A nanobody against a Streptosporangiales monooxygenase family protein

The target is an antibiotic biosynthesis monooxygenase family protein from Streptosporangiales.

Target sequence: MIAVTRFTVPAEEAESFTGQARSVLTALETMPGHDGGRLARAMDDQDLWLMITEWEGAGFYRRALSNFEVRMAILPLMTYMINEPGAYEPV

Starting nanobody, numbered sequentially along the chain: QVQLQESGGGLVEAGGSLRLSCLGSGLTVSSYDMGWFRQAPGKEREFVASIFSGDGATNYADSVKGRFTISRDNAKNTVYLQMSSLKPEDTAVYYCAGLLFFSGVVWGQGTQVTVSS

Predicted starting complex, target first:
Amino acid sequence: MIAVTRFTVPAEEAESFTGQARSVLTALETMPGHDGGRLARAMDDQDLWLMITEWEGAGFYRRALSNFEVRMAILPLMTYMINEPGAYEPV
Amino acid sequence: QVQLQESGGGLVEAGGSLRLSCLGSGLTVSSYDMGWFRQAPGKEREFVASIFSGDGATNYADSVKGRFTISRDNAKNTVYLQMSSLKPEDTAVYYCAGLLFFSGVVWGQGTQVTVSS
Repeated sequence: MIAVTRFTVPAEEAESFTGQARSVLTALETMPGHDGGRLARAMDDQDLWLMITEWEGAGFYRRALSNFEVRMAILPLMTYMINEPGAYEPV
Repeated sequence: QVQLQESGGGLVEAGGSLRLSCLGSGLTVSSYDMGWFRQAPGKEREFVASIFSGDGATNYADSVKGRFTISRDNAKNTVYLQMSSLKPEDTAVYYCAGLLFFSGVVWGQGTQVTVSS
């Protein structure tokens, strides 16, 4: 299972955002069923960022998002989030 | 069809109090991690307070701890922000937001709070 969250981040906020996004990745990495995670910036849009994580299944991802420390880490990112589907099933 | 609508903003003197309301339509606010954010002119939108789905655990930005209280009334499908000891630096547009999973954020349109000295 693949989870994708995209963000619009002004260039002047990129350093702070990167620290906050890495805290989310660190928190998720400790959760059962976690299989990988990356943070990336779009090469053709400097304000566009992507977080991708991989999970053994959608249930593992949903349970990870209920963890208190994960939820605390996500709060500061909410202001940058693009509202779109983020859960994908490999084909 | 899923909406959050803030109300209760206005002009208040420093040291005063205000209660903001966030009414949910088309969603059950108790199922979401709900939060208040604020944006002052020329600044980034910043986290103020949250109330989590389930047990209703609350969290606050350091700048508002002891002065602001977030609460939820499930019967009215409404989240509140009680603001006390207001300062001019609390002047901002206040936004209600709800998070369900790490991809679905619902934002309200905001309510202006102005604190005069």

All structures and outcomes here come from computed predictions, and none from an assay.

Round 1 makes two replacements in the binder, F52→R and V105→R. F52, in CDR2, lies against target F68, R71, M72 and L75, while V105, in CDR3, touches target M81 and hydrogen-bonds to N83 through its backbone. Predicted binding drops sharply, and no reliable complex emerges. Both arginines bring charge to largely nonpolar sites, one beside the target's own R71, so either could be responsible.

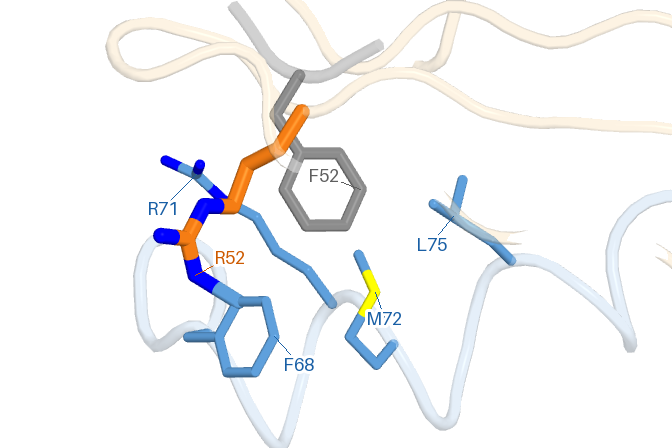
F52→R with target F68, R71, M72 and L75, showing the old side chain in gray, the new one in orange and the target in blue. The close-ups each come from a single predicted structure, whose polar contacts are dashed; the text counts only contacts that most of the models share.

Round 2 tries G98→R in CDR3, where the glycine only grazes target M78. This leaves predicted affinity about as it is, and the baseline stands. The arginine finds no lasting partner, and small gains and losses elsewhere may cancel.

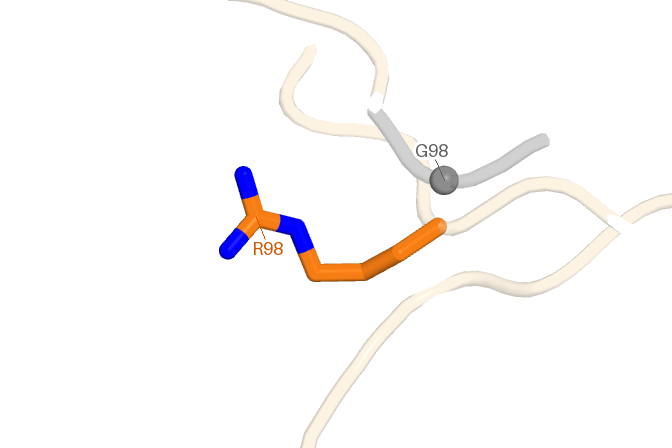
G98→R, with no target residue near enough to draw.

Round 3 pairs S50→T with F52→N in CDR2. The serine touches target L75, and the phenylalanine covers the patch around F68 and M72. The variant is predicted to be a much weaker binder than the baseline and has no dependable placement. Losing the ring at 52 is a plausible cause shared with round 1, though neither round isolates it.

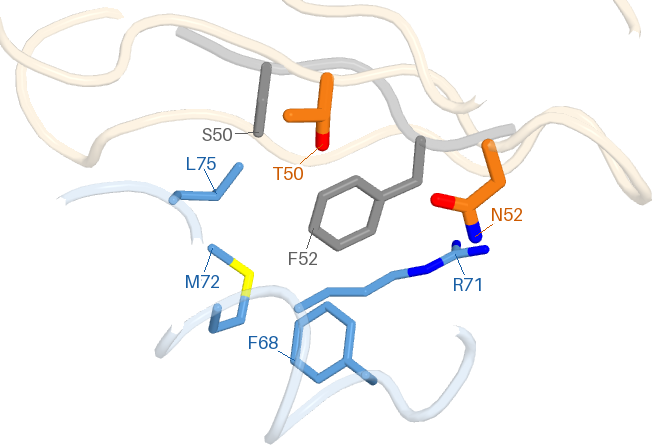
F52→N and S50→T with target F68, R71, M72 and L75.

Round 4 makes L99→V and F101→I in CDR3. L99 rests against target M78 and M81, and F101 against R62 and L65. The pair strongly destabilizes the modelled complex, which loses any well-defined arrangement. Both new residues are still hydrophobic, but they are smaller and branch close to the backbone, which may change the loop's reach or shape.

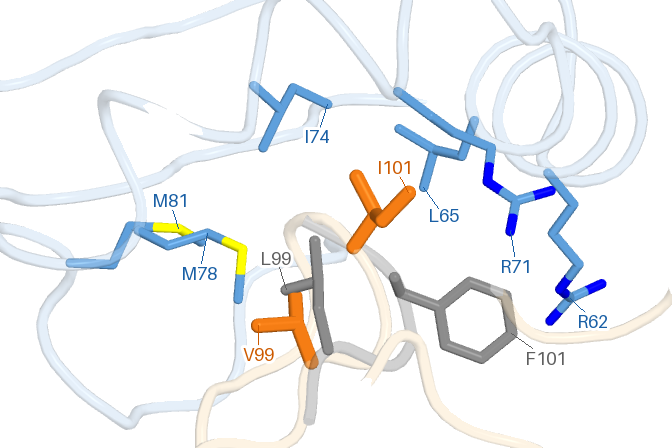
F101→I and L99→V near target R62, L65, M78 and M81.

Round 5 introduces A97→W and G104→H in CDR3, where the old residues just brush target M78 and N83, respectively. Predicted affinity is gained, and both enter the baseline. W97 meets target L75 and M78, while H104 lightly skirts M81 and N83 through P85. Binder F37 gives up M78, and S50 and F52 give up L75, so the tryptophan seems to take over their work on this helix. Its share of the gain cannot be separated from the histidine's.

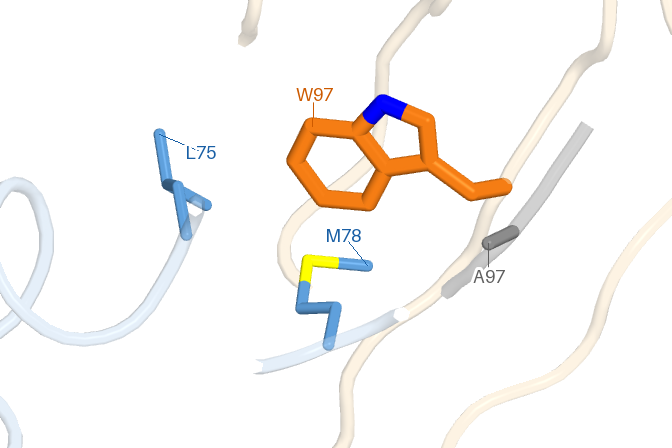
A97→W with target L75 and M78.

Round 6 tests F101→Q and F102→Y. F101 touches target L65. F102 sits among target T5, F7, V24, M51, L65, I74, L77 and M81, with a backbone hydrogen bond to T5. The variant is predicted to bind less avidly than the baseline. Q101 has no stable contact, and Y102 lies outside the pocket, against target Y61 and A87. A snug, nonpolar cavity would plausibly reject the added hydroxyl, although the glutamine may contribute.

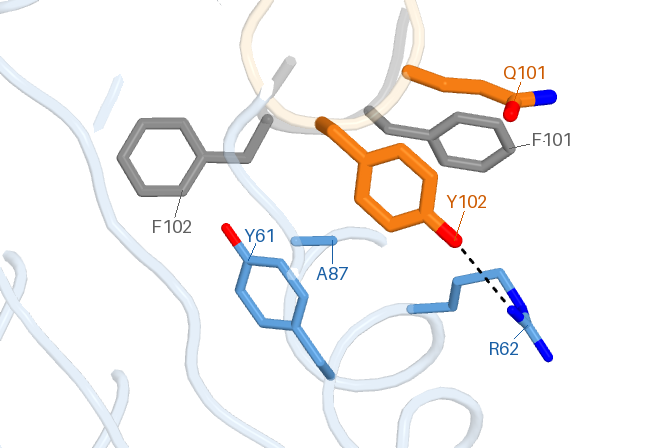
F102→Y and F101→Q with target Y61, R62 and A87, the old binder overlaid on the new pose.

Round 7 combines F101→N with S103→Y. F101 again starts against target L65, and S103 forms a backbone-to-backbone hydrogen bond with target E84. Predicted binding stays level, and neither replacement is kept. N101 only skims target Y61 and L65, while Y103 leans on E84 without the hydrogen bond. Unless the tyrosine compensates, the ring at 101 seems dispensable, which points toward position 102 as the trouble in round 6.

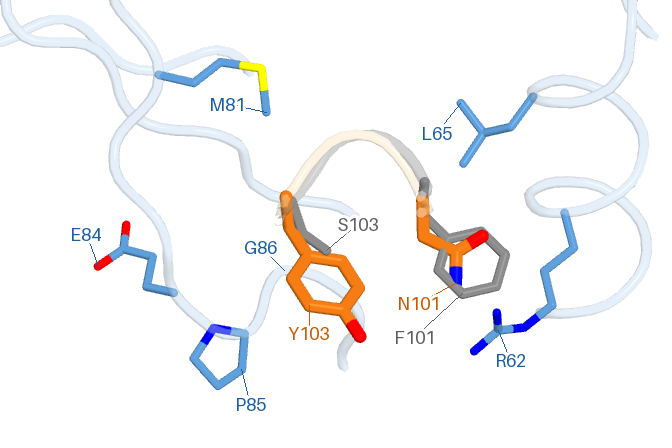
S103→Y and F101→N near target L65, E84, P85 and G86.

Round 8 makes V105→I alone. The valine touches target M78 and M81 and bonds to N83 through its backbone. The replacement improves predicted affinity and joins the baseline. Isoleucine keeps those interactions and also rests against N83, while binder R45 picks up target T79. One extra carbon probably fills this site more fully without disturbing the backbone.

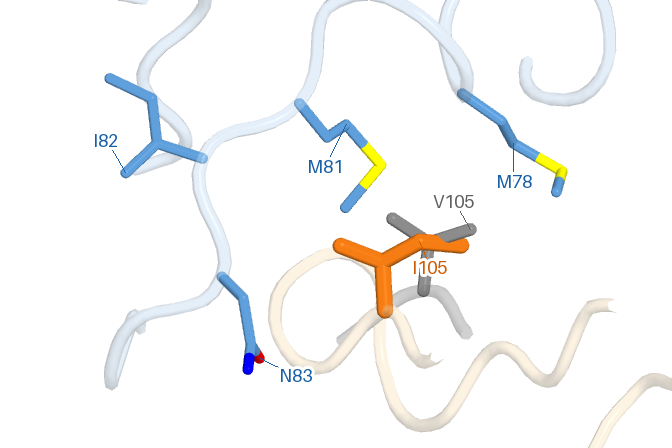
V105→I with target M78, M81, I82 and N83.

Round 9 tries N59→G in CDR2, where the asparagine touches target M72. The resulting binder is predicted to be comparable to the baseline, which is retained. Glycine scarcely reaches M72, binder A57 meets target F68, and F102 and I105 each shed a contact. The asparagine's amide apparently adds little on this nonpolar surface.

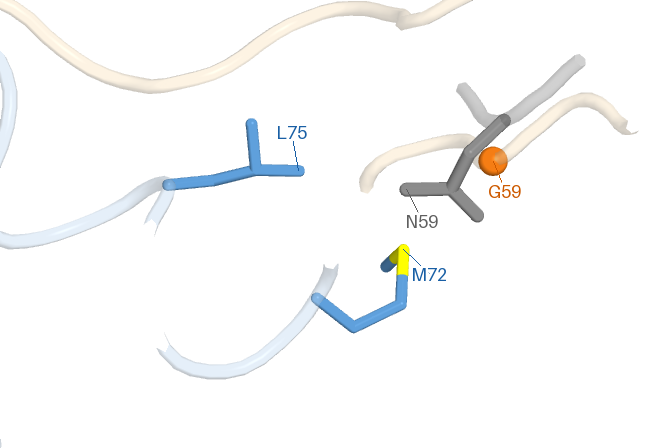
N59→G with target M72 and L75.

Round 10 makes L100→D, H104→T and I105→V. L100 has no persistent contact, H104 brushes target N83, E84 and P85, and I105 meets M78, M81 and N83. Together they greatly destabilize the predicted complex. D100 finds no partner, T104 merely grazes N83, and V105 gives up the packing gained in round 8. Binder F102 also loses target T5 and F7, suggesting that changes around it can unseat it from its pocket.

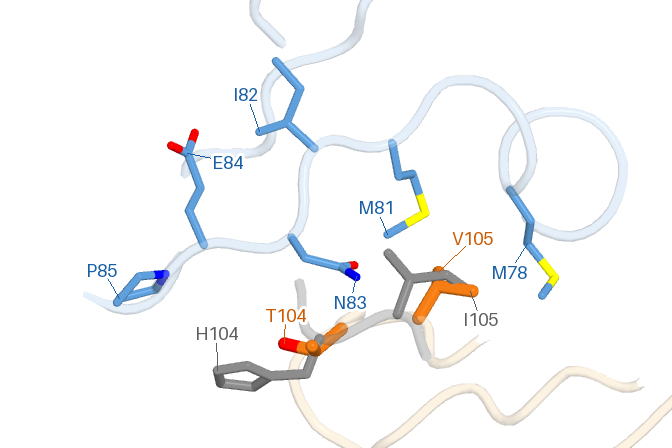
I105→V and H104→T with target M78 and M81 through P85.

Round 11 tests W97→L, replacing a side chain that spans target L75 and M78. Much predicted affinity is lost. Leucine reaches only M78. Binder F37 and S50 recover their earlier contacts, but R45, F102 and W107 each lose one. Leucine may disturb its neighbors without supplying the ring's coverage, though the contacts hardly explain so large a fall.

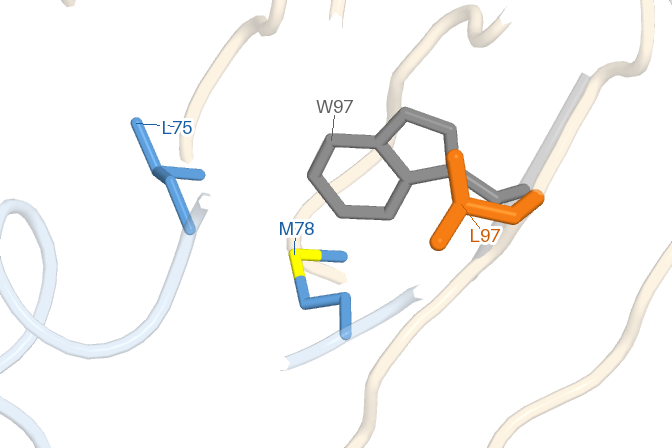
W97→L with target L75 and M78.

Round 12 brings together D33→Y, F101→M and F102→Y. D33, in CDR1, forms a salt bridge with target R71, F101 touches R62 and L65, and F102 fills its pocket. This variant is expected to bind far less avidly than the baseline. Y33 lies against R71 and L75 but cannot pair charges, binder S53 loses its hydrogen bonds to R71, and M101 keeps only R62. Y102 is again out of the pocket, touching just target A87. The repetition suggests a poor fit for tyrosine, here perhaps compounded by the losses around R71.

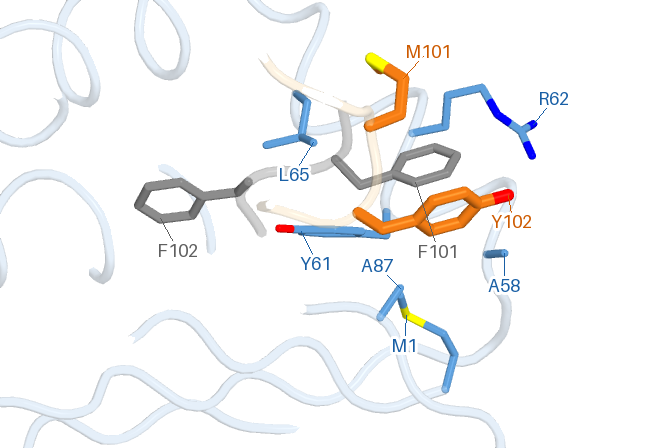
F102→Y and F101→M near target Y61, R62, L65 and A87, the old binder overlaid on the new pose.

Round 13 makes N59→M, at the asparagine that touches only target M72. Predicted binding rises, and M59 enters the baseline. Methionine spreads across target F68, M72 and L75, probably covering nonpolar surface that asparagine and glycine leave open. The interface also shifts: binder D55 takes over the R71 salt bridge from D33, F101 meets target Y61, and the F102 backbone bonds to Y61.

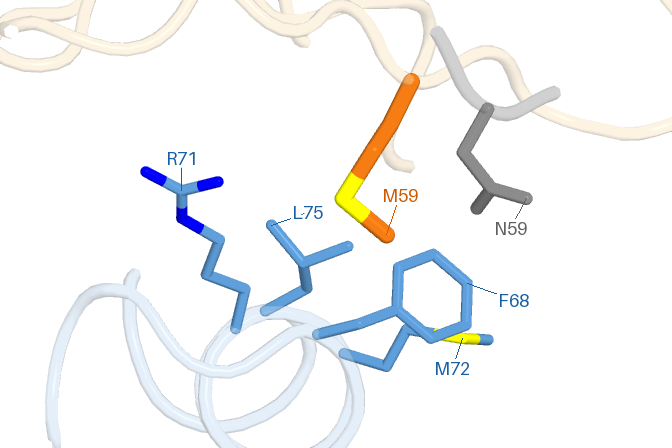
N59→M with target F68, R71, M72 and L75.

Round 14 tries S103→Q. The serine now touches target G86 as well as pairing its backbone with E84. The replacement weakens predicted affinity. Glutamine keeps G86 but loses the E84 bond, and the new Y61 contacts disappear. A longer side chain may shift the loop away from the target's backbone, although tyrosine lost the same bond in round 7 at no net cost.

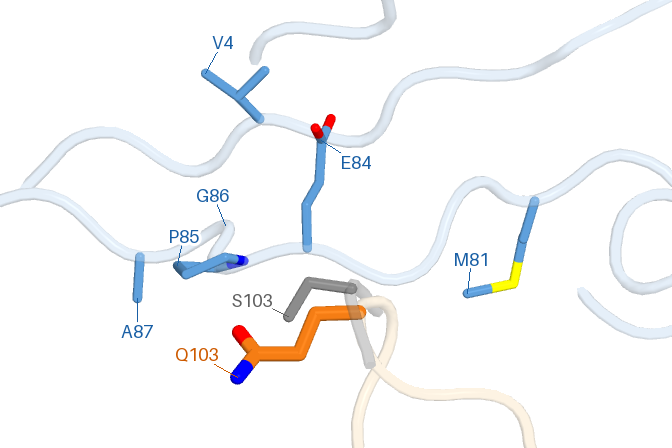
S103→Q near target E84, P85, G86 and A87.

Round 15 combines F52→T, S103→D and H104→L. In this baseline F52 touches target R71, S103 engages E84 and G86, and H104 hydrogen-bonds to N83 and rests against P85. The binder is predicted to be much weaker than the baseline. T52 still touches R71, and D103 keeps the E84 bond and adds one to the G86 backbone. L104 meets E84 and P85 but loses the N83 bond. That loss, the missing ring at 52 or a negative charge near E84 could each matter.

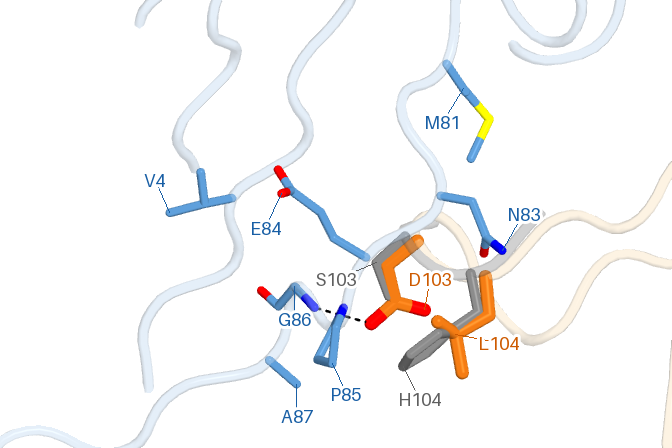
S103→D and H104→L near target N83, E84, P85 and G86.

Round 16 makes S103→K alone, at the same serine beside target E84 and G86. It markedly destabilizes the modelled complex. Lysine only brushes target N83, E84 and P85, forming no salt bridge, and the backbone bond to E84 is gone, as is binder F102's bond to T5. As with glutamine, a long, flexible side chain seems to displace the loop, and a nearby opposite charge offers no rescue.

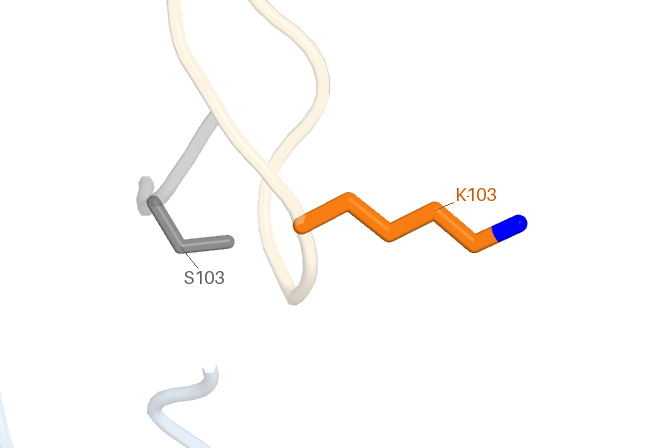
S103→K, the old binder overlaid on the new pose, with no target residue near enough to draw.

Round 17 pairs M59→N with H104→Y. M59 covers target F68, M72 and L75, and H104 engages N83 and P85. A large amount of predicted affinity is lost. N59 no longer reaches L75, while Y104 touches N83 without a hydrogen bond and lets go of P85. Undoing round 13 probably explains part of the fall, and the tyrosine may add to it.

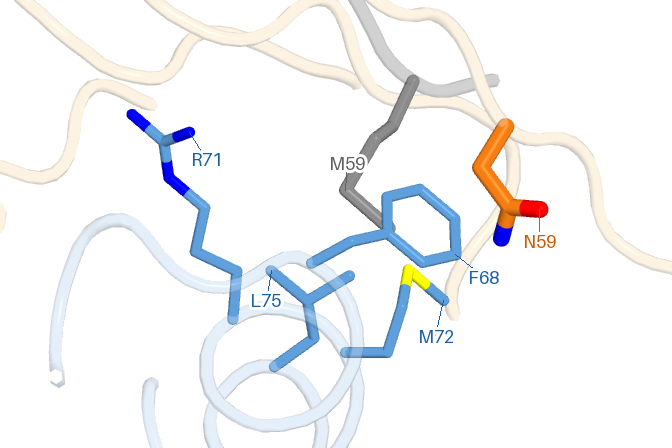
M59→N with target F68, R71, M72 and L75.

Round 18 makes M59→V, W97→A and F101→G. M59 covers the same three target residues, W97 touches M78, and F101 lies against Y61, R62, L65 and A87. The variant is predicted to bind more avidly than the baseline, and all three are kept. Valine retains F68, M72 and L75, whereas A97 and G101 hardly reach the target. Binder D33 regains its salt bridge with R71 in place of D55, and S50 returns to L75. Removing bulk may let the binder settle differently, but no single replacement can be credited. Neither large ring is indispensable.

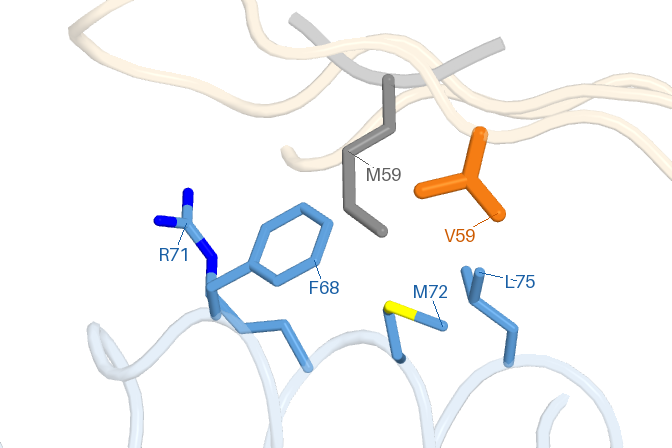
M59→V with target F68, R71, M72 and L75.

This last design is the best overall, with a confidently modelled interface and far better predicted binding than the start. It carries N59→V, F101→G, G104→H and V105→I, with position 97 back at alanine.

Final sequence: QVQLQESGGGLVEAGGSLRLSCLGSGLTVSSYDMGWFRQAPGKEREFVASIFSGDGATVYADSVKGRFTISRDNAKNTVYLQMSSLKPEDTAVYYCAGLLGFSHIVWGQGTQVTVSS

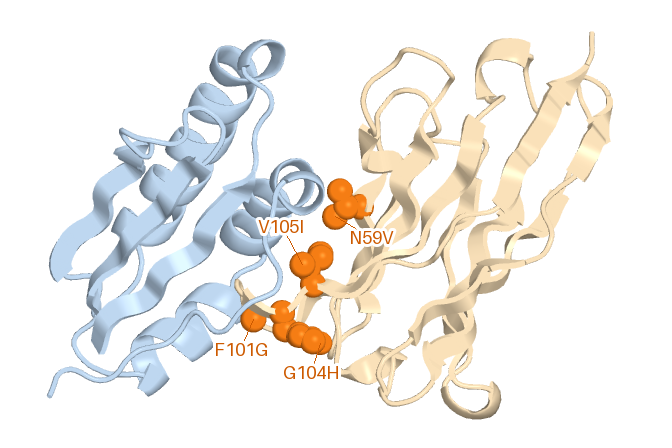
The final complex, with the target in pale blue, the binder in pale orange and side chains that differ from the start as orange spheres.

For this target, the predictions favor phenylalanine at binder position 102, seated among target T5, F7, V24, M51, L65, I74 and M81. Beside it, they favor a small serine at 103 pairing with the E84 backbone, and isoleucine over valine at 105, against M78, M81 and N83. Histidine at 104 accompanies every improvement, though it is never tested alone.

On the target's F68, M72 and L75 patch, they favor an aromatic residue at binder position 52 and a hydrophobic one, methionine or valine, at 59. Binder D33 and S53 supply the salt bridge and hydrogen bonds that suit target R71. Binder L99 and the framework residues F37, R45, F47 and W107 complete the cover over target L75, M78, T79 and M81. Position 101 can be as small as glycine, and 97 can be alanine or tryptophan, depending on the other residues.

The predictions disfavor leucine in place of tryptophan at 97, and glutamine or lysine at 103. On the weaker evidence of combined replacements, they also disfavor tyrosine at 102, polar or charged residues at 52, and arginine at 105.